# Reshaping a helical minibinder against ribosome-binding factor A

The target is bacterial ribosome-binding factor A: MAKIRTGRVGEQIKKELSLLIQTELKDPRIGFITVTGVDVTNDLSQAKVYLSVLGDEEQKTSSLKALDKANGYLRSELGKRIRLRHIPELIFKIDESIAYGSRIEKLLSDIDKDEK

The starting design is a 92-residue minibinder: HEEEEFDAEELIQELMDVIDELIQQFIRLVEAKEQGGKKSKKEIKEIKKEIKKLIKIGKKIAKKLKKISDSKKAIKLIKRFNYLVEAIKKAQ

Predicted starting complex, target first:
Amino acid sequence: MAKIRTGRVGEQIKKELSLLIQTELKDPRIGFITVTGVDVTNDLSQAKVYLSVLGDEEQKTSSLKALDKANGYLRSELGKRIRLRHIPELIFKIDESIAYGSRIEKLLSDIDKDEK
Amino acid sequence: HEEEEFDAEELIQELMDVIDELIQQFIRLVEAKEQGGKKSKKEIKEIKKEIKKLIKIGKKIAKKLKKISDSKKAIKLIKRFNYLVEAIKKAQ
């Protein structure tokens, strides 16, 4: 029961936050970002917001900083749009599958070089 | 006109879903191009195919939305979608 409720809250947050990011944030450092997932803790105190960001590591860092700066504004706007007694704290994270894949390719390249 | 406002909110959500998926595919496209190789060429072809479908769907939704809504939210979202489509065209 708790897992089903947090799943619905997560999907609701994902939808509203995605809209806010695409229509209300004007910071040029944000660029092209999409929310790939939102995981809400069982007590609804925190929402981990996973992001895919177009660009190199510098762009990803700039985008994350801009979102962190806008955190309070985004949470306040979510409170106006989602009928929850408590809006979870937003924790922005880069989708690690992209970073992990790049690291794996580097390790494979090093192995090939050592084999010689 | 209340039915049109309700329909506009559904179209806004549908266009948002398209924009989100299109950005994810655009990221995949750029990353696949950076990898190179034979596997990447197959993946690039598949991603481009999905992007074409999403652009067609998004254009249909945007056209419907433009007909029934002139809200600031709808206009911003349509502009965002069009900008994304142009960015993808330049990257291909």
């Amino acid at each position: 029961m708790a897992k089903i409720r947090t799943g619905r809250v997560g999907e609701q947050i994902k939808k509203e936050l995605s809209l806010l990011i695409q229509t209300e944030l004007k910071d040029p450092r944000i660029g092209f970002i999409t929310v790939t997932g939102v995981d809400v803790t069982n007590d609804l105190s925190q929402a981990k917001v996973y992001l895919s960001v177009l660009g190199d590591e510098e762009q990803k860092t700039s985008s994350l900083k801009a979102l962190d700066k806008a955190n309070g504004y985004l949470r306040s706007e979510l409170g106006k749009r989602i009928r929850l007694r408590h809006i979870p704290e937003l924790i922005f994270k880069i989708d690690e599958s992209i970073a992990y894949g790049s690291r794996i390719e580097k390790l494979l390249s090093d192995i090939d070089k050592d084999e010689k | 006109h209340e039915e049109e406002e309700f329909d506009a909110e559904e179209l806004i959500q549908e266009l948002m879903d398209v924009i989100d998926e299109l950005i994810q595919q655009f990221i995949r496209l750029v990353e696949a191009k950076e990898q190179g190789g034979k596997k990447s060429k197959k993946e690039i072809k598949e991603i481009k195919k999905e992007i074409k479908k999403l652009i067609k769907i998004g254009k249909k939704i945007a056209k419907k939305l433009k007909k029934i809504s002139d809200s600031k939210k709808a206009i911003k979202l349509i502009k965002r979608f069009n900008y994304l489509v142009e960015a993808i065209k330049k990257a291909q």

The site combines a target helix carrying S18, L19, Q22, T23 and E24 with a region of loops and strands, at G31 to T34 and S52 to L54. Binder helix 1 spans the two, from M16 against the target helix to I23 and I27 against the strands. Binder helix 3 also meets the target helix, then gathers R80, Y83, L84 and A87 around target F32.

All structures and binding outcomes here are computed predictions, not measurements. Each mutant is made from and compared with the baseline, the best design so far. Target residues are labelled as such, and all others belong to the binder.

## Q24I

With Q24I in place, the binder is predicted to outperform the baseline. Q24, on helix 1, rests against target T34, whereas isoleucine only grazes it, so the contacts do not explain the gain. Q24I is carried forward.

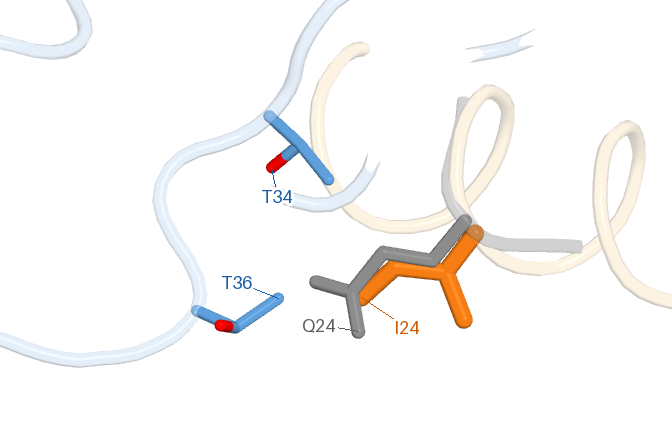
Q24I near target T34 and T36, with the old side chain in gray, the new one in orange and target residues in blue. Each close-up shows one of several predicted models, with close polar atoms joined by dashes; some don't hold up in repeat predictions, and the text doesn't count them.

## E31P and K76R

The binder with E31P and K76R is predicted to underperform the baseline. On helix 3, R76 keeps lysine's contact with target T23 and salt bridge to target E24, but brings its positive charge near target K26. Position 31 has no stable target contact before or after, though proline could distort helix 1. Repulsion or distortion may outweigh a new contact between I27 and target I98. Neither replacement is kept.

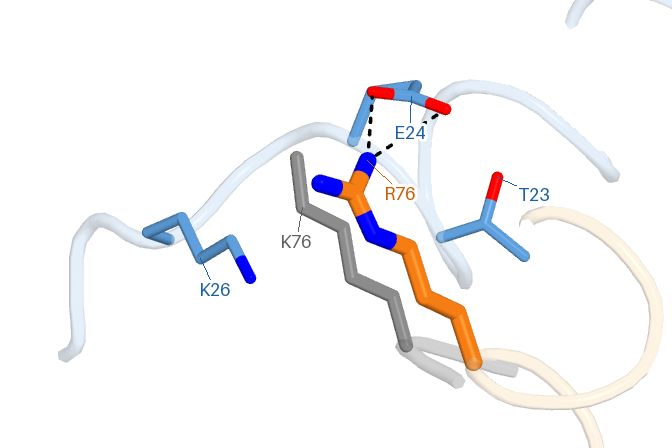
K76R beside target T23, E24 and K26.

## M16L and L84W

After M16L and L84W, the binder is expected to bind far more loosely. M16 lies against target S18, L19 and Q22, and L84 against target F32. The mutant cannot be placed reliably, so its contacts are unknown. Leucine may lack methionine's flexible reach, or tryptophan may crowd the target's aromatic ring. The baseline stands.

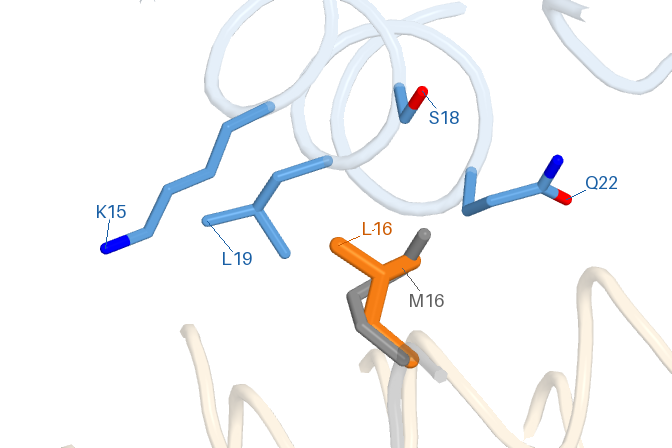
M16L laid onto the earlier design's pose, with target K15, S18, L19 and Q22.

## Q13S and L77Y

In silico, Q13S with L77Y should sharply lower affinity for the target. Q13, on helix 1, only brushes target K15, while L77, on helix 3, sits against target T23. No dependable arrangement emerges for the mutant. A tyrosine too large for leucine's space is a plausible cause, although the serine may contribute. Both are dropped.

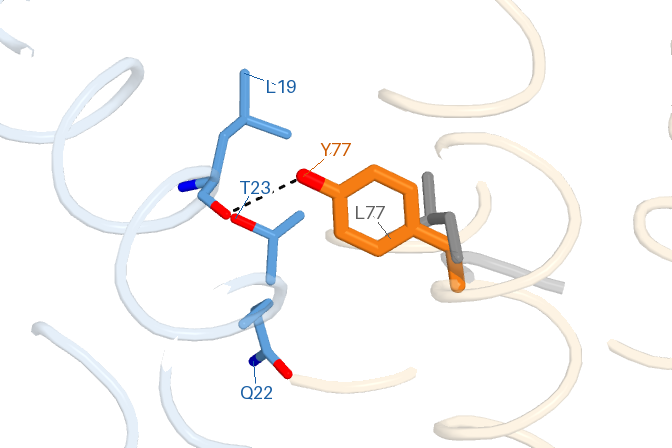
L77Y beside target L19, Q22 and T23.

## V30K and R80L

The predicted binding outcome for V30K with R80L, relative to the baseline, is a large loss. V30 contacts target L54, while R80 hydrogen-bonds to target Q22 and the backbone of target G31 and lies against target F32. The mutant's placement is uncertain, but a leucine side chain cannot make those hydrogen bonds, and lysine brings charge to a nonpolar contact. Either could be costly, and neither is kept.

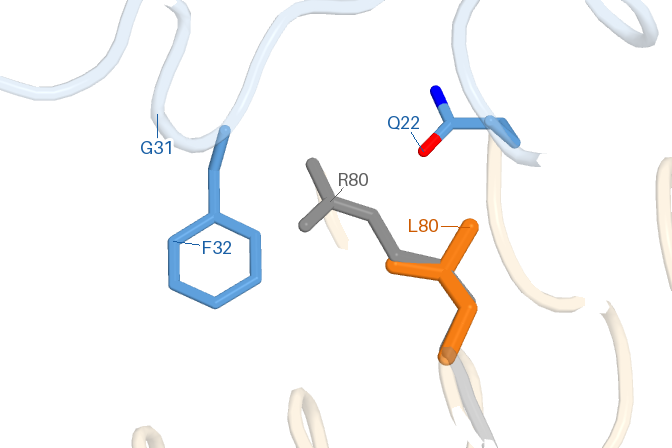
R80L laid onto the earlier design's pose, with target Q22, G31 and F32.

## I27V and R80Y

With I27V and R80Y in place, the binder is predicted to fall far short of the baseline. No convincing complex is found. Valine may be too short to fill the space I27 occupies against target S52, V53 and L54. Tyrosine could in principle stack on target F32, but is unlikely to reproduce arginine's hydrogen bonds. The baseline is unchanged.

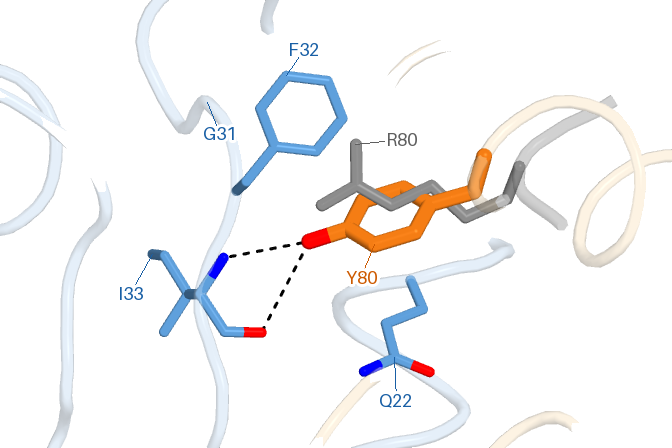
R80Y among target Q22, G31, F32 and I33.

## D20S and I23V

The binder with D20S and I23V is predicted to underperform the baseline by a wide margin. On helix 1, S20 preserves aspartate's hydrogen bond to target T34 and also nestles against it. V23 still reaches target F32 and T34 but loses isoleucine's contact with target I33. The binder shifts, bringing E21 against target I104. The smaller valine may seat the helix less well, though this pair alone cannot assign the loss. The mutant is set aside.

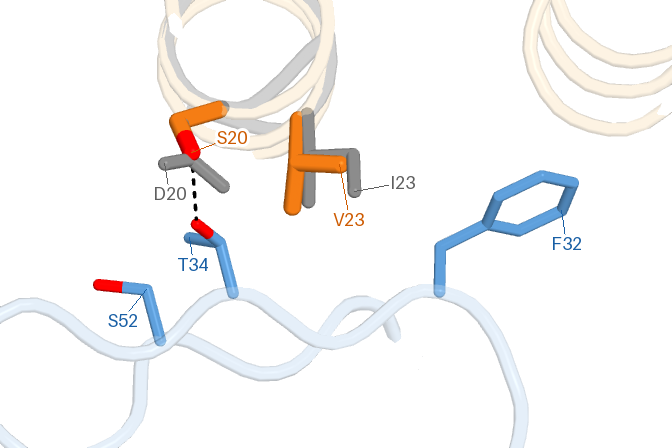
I23V and D20S with target F32, T34 and S52, the old binder laid onto the new pose.

## L77I

After L77I, the binder is expected to bind more loosely. Both side chains touch target T23, so the contacts offer no explanation. Isoleucine has leucine's size but branches nearer the backbone, which may suit the helix or the local fit less well. L77 stays.

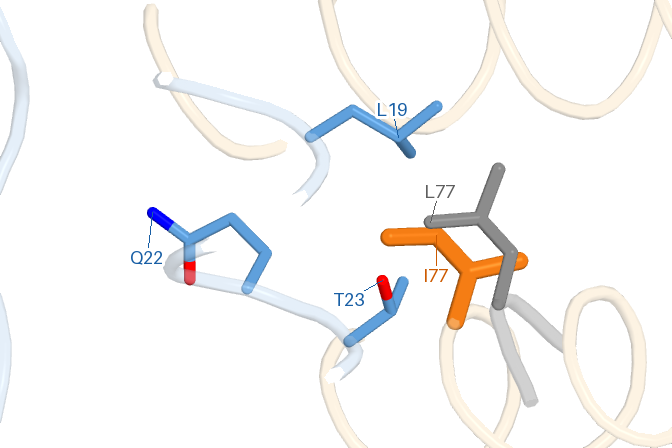
L77I beside target L19, Q22 and T23.

## I27L and Y83F

In silico, I27L with Y83F should greatly lower affinity. In the baseline, I27 meets target S52, V53 and L54, and Y83 meets target F32; the mutant has no trustworthy bound position. Both replacements look conservative, yet a moved branch or a missing hydroxyl apparently matters, and the pair does not tell us which. Neither is retained.

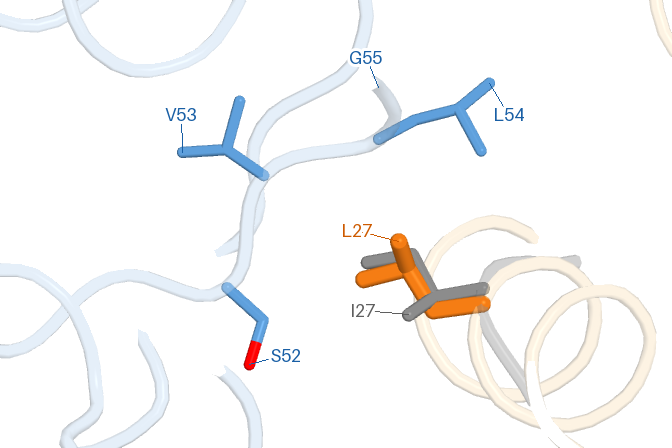
I27L laid onto the earlier design's pose, with target S52, V53, L54 and G55.

## I23D and F26M

Against the baseline, the computed binding outcome for I23D with F26M is a large loss. I23 lies across target F32, I33 and T34, and F26 leans on target L54. The mutant's contacts cannot be assigned with confidence. Burying aspartate in isoleucine's place would strip water from a charged group, making it the likelier culprit, though F26M is not tested alone. Both are discarded.

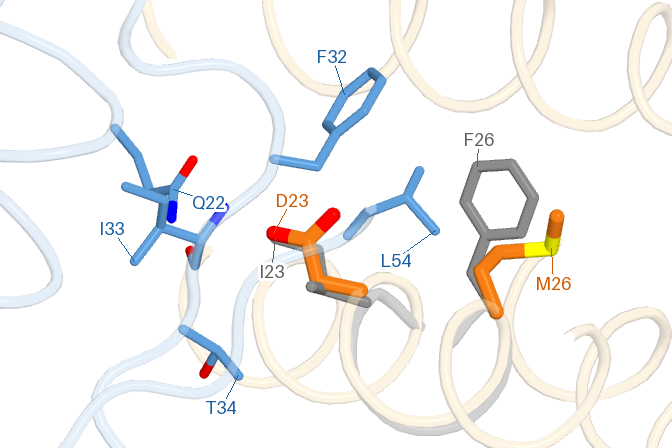
I23D and F26M laid onto the earlier design's pose, with target Q22, F32, I33, T34 and L54.

## D20S and E43L

With D20S and E43L in place, the binder is predicted to outperform the baseline. S20 keeps the hydrogen bond to target T34 without aspartate's charge. Position 43, on helix 2, makes no consistent target contact as glutamate or leucine. The contacts leave the gain unexplained, and neither replacement can take sole credit. Serine's tolerance here does point toward I23V as the problem in the earlier pairing. D20S and E43L join Q24I in the baseline.

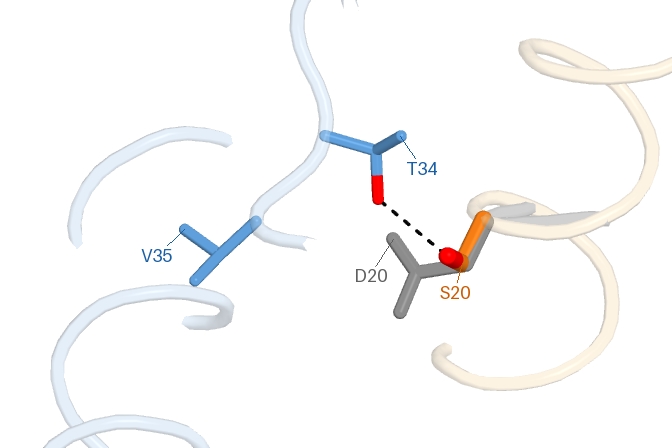
D20S with target T34 and V35, the old binder laid onto the new pose.

## R80E

The binder with R80E is predicted to fall far below the new baseline. Glutamate only skims target Q22, giving up arginine's hydrogen bonds to target Q22 and G31 and its contact with target F32. The binder moves, and I24 loses a baseline contact with target I98. This single replacement isolates position 80 and, in line with the leucine and tyrosine mutants, suggests that the site needs arginine's combination of reach and hydrogen-bond donors. R80 stays.

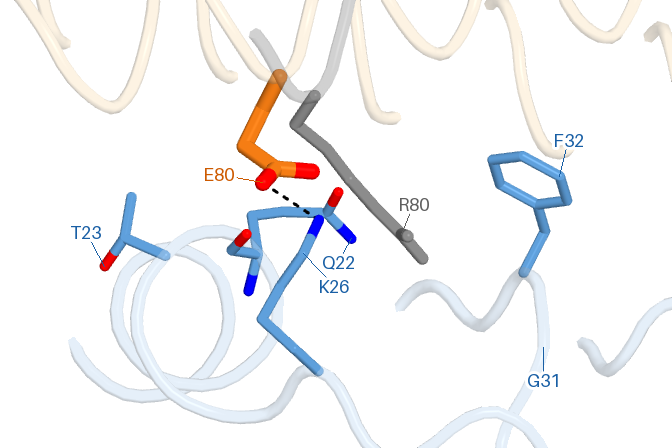
R80E with target Q22, T23, K26, G31 and F32.

## E31Q and L77R

After E31Q and L77R, the binder is expected to bind much more weakly. In the current baseline, E31 touches target A99, and L77 fits against target L19 and T23. The mutant yields no reliable complex. A long, charged arginine probably suits this spot poorly, consistent with the other losses involving position 77, but E31Q may share the blame. Neither is carried forward.

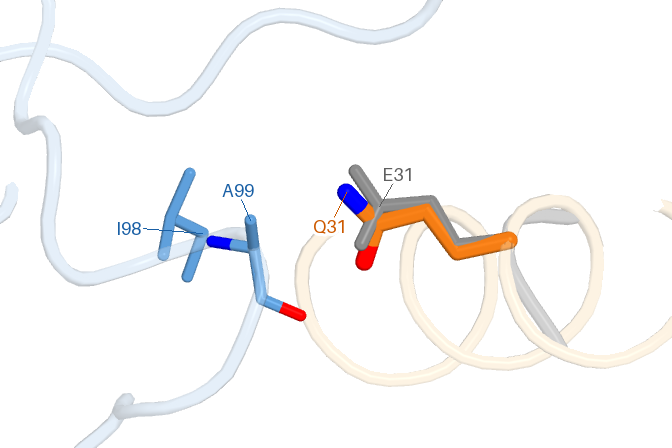
E31Q laid onto the earlier design's pose, with target I98 and A99.

## I23Y and K42E

In silico, I23Y with K42E should lower affinity substantially. K42, on helix 2, has no persistent target partner, whereas I23 sits against target F32, I33 and T34. Where the mutant would dock is unclear. Tyrosine may overfill isoleucine's space, although an effect of the charge reversal cannot be excluded. The baseline holds.

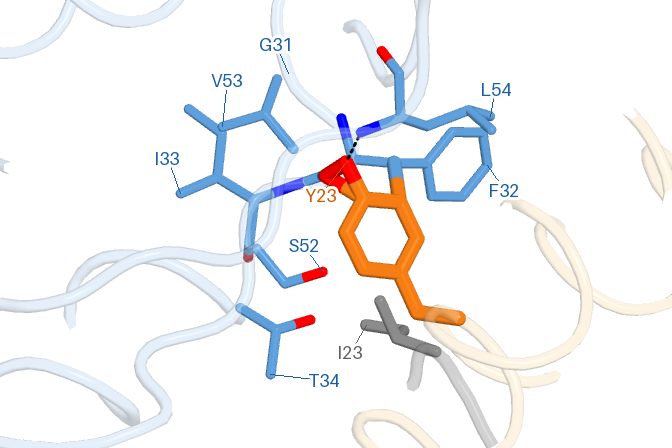
I23Y among target G31 to T34 and S52 to L54.

## E31Y and L84E

The modelled binding outcome for E31Y with L84E, compared with the baseline, is a large loss. Y31 keeps glutamate's contact with target A99, but E84 scarcely reaches target F32, where leucine fits closely. R80 also loses target F32 and its hydrogen bond to target G31, and M16 parts from target Q22. This pattern suggests that charge at 84 unsettles the cluster around the aromatic ring, though the replacements are not separated. Both are dropped.

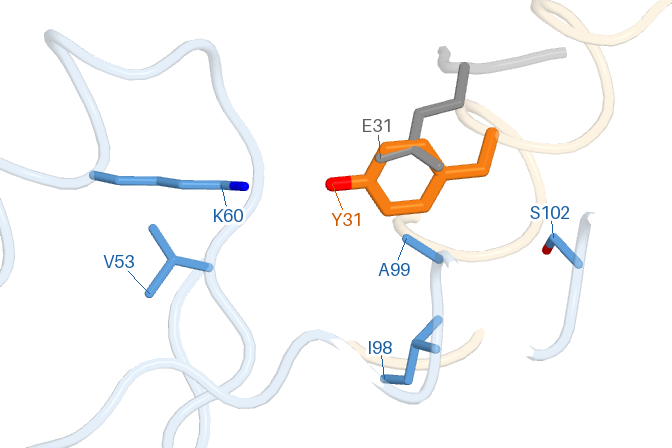
E31Y with target V53, K60, I98, A99 and S102.

## K73F

With K73F in place, the binder is predicted to perform far worse than the baseline. K73, on helix 3, rests on target L19. Phenylalanine keeps that contact and adds target T23 and R81, but the binder shifts and I24 loses target I98. The rigid ring may gain its local contacts at the expense of the overall fit. K73 stays.

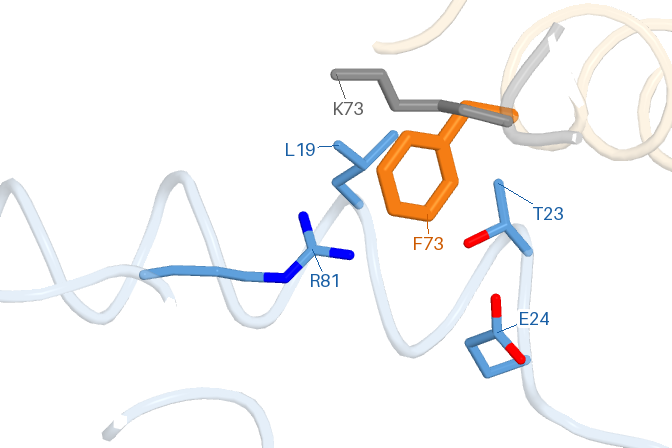
K73F beside target L19, T23, E24 and R81.

## F26A and A87T

The binder with F26A and A87T is predicted to outbind the baseline. F26 touches target F32 and L54 in the baseline, and alanine retains only the latter. On helix 3, T87 maintains the contact with target F32. Elsewhere, E31 gains target Y100, R28 approaches the like-charged target R103, I24 loses target I98, and L77 loses target L19. Trimming one side chain while enlarging another may accommodate target F32 better, but these mixed changes single out neither replacement. Both are kept.

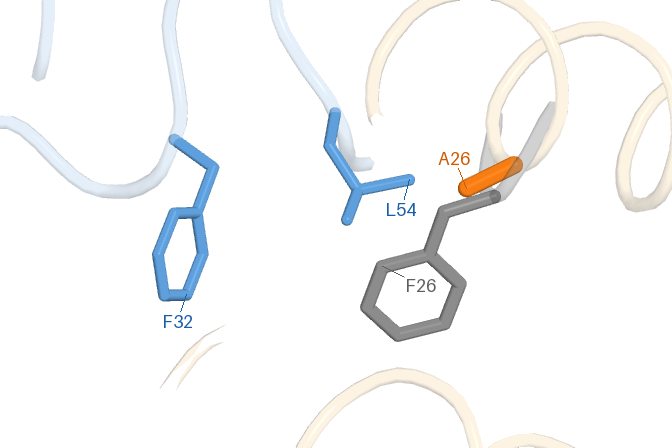
F26A beside target F32 and L54.

## The resulting design

The best design carries Q24I, D20S, E43L, F26A and A87T: HEEEEFDAEELIQELMDVISELIIQAIRLVEAKEQGGKKSKKLIKEIKKEIKKLIKIGKKIAKKLKKISDSKKAIKLIKRFNYLVETIKKAQ

It is predicted to bind far better than the starting design, and its interface is modelled with confidence. Helix 2 takes part in this complex: K39 forms a salt bridge with target D112, K42 meets target I111, and L43 joins E31 of helix 1 against target I104.

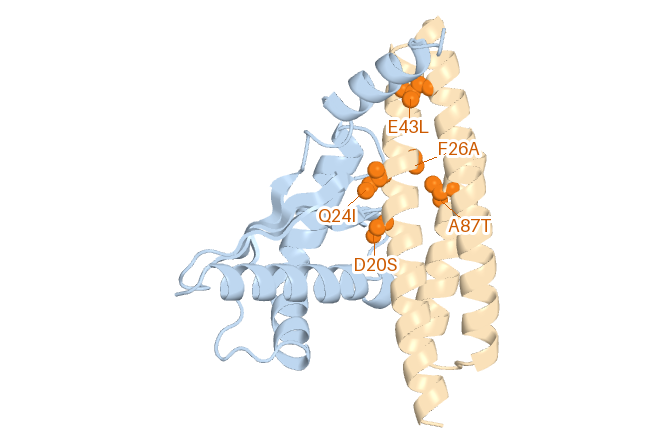
The whole final complex, with the target in pale blue, the binder in pale orange and side chains that differ from the start as orange spheres.

## What this target wants from a binder

The predictions favor arginine at binder position 80, linking target Q22 to the backbone of target G31 while lying against target F32. Around that ring they favor uncharged side chains, with I23, Y83, L84 and T87 making the contacts. Isoleucine at 23 and 27 suits the target strands, while M16, K73 and L77 cover the target helix and K76 pairs with target E24. Single replacements support R80, L77 and K73; the case for the others rests on paired changes and modelled contacts.

The predictions also favor isoleucine at 24, a small hydrogen-bonding serine at 20 together with leucine at 43, and alanine at 26 together with threonine at 87. They disfavor glutamate at 80, phenylalanine at 73 and even isoleucine at 77. With less certainty, they argue against charge at 23, 30, 77 or 84, large aromatics at 23, 77 or 84, proline in helix 1, and shortening or rebranching the isoleucines at 23 and 27.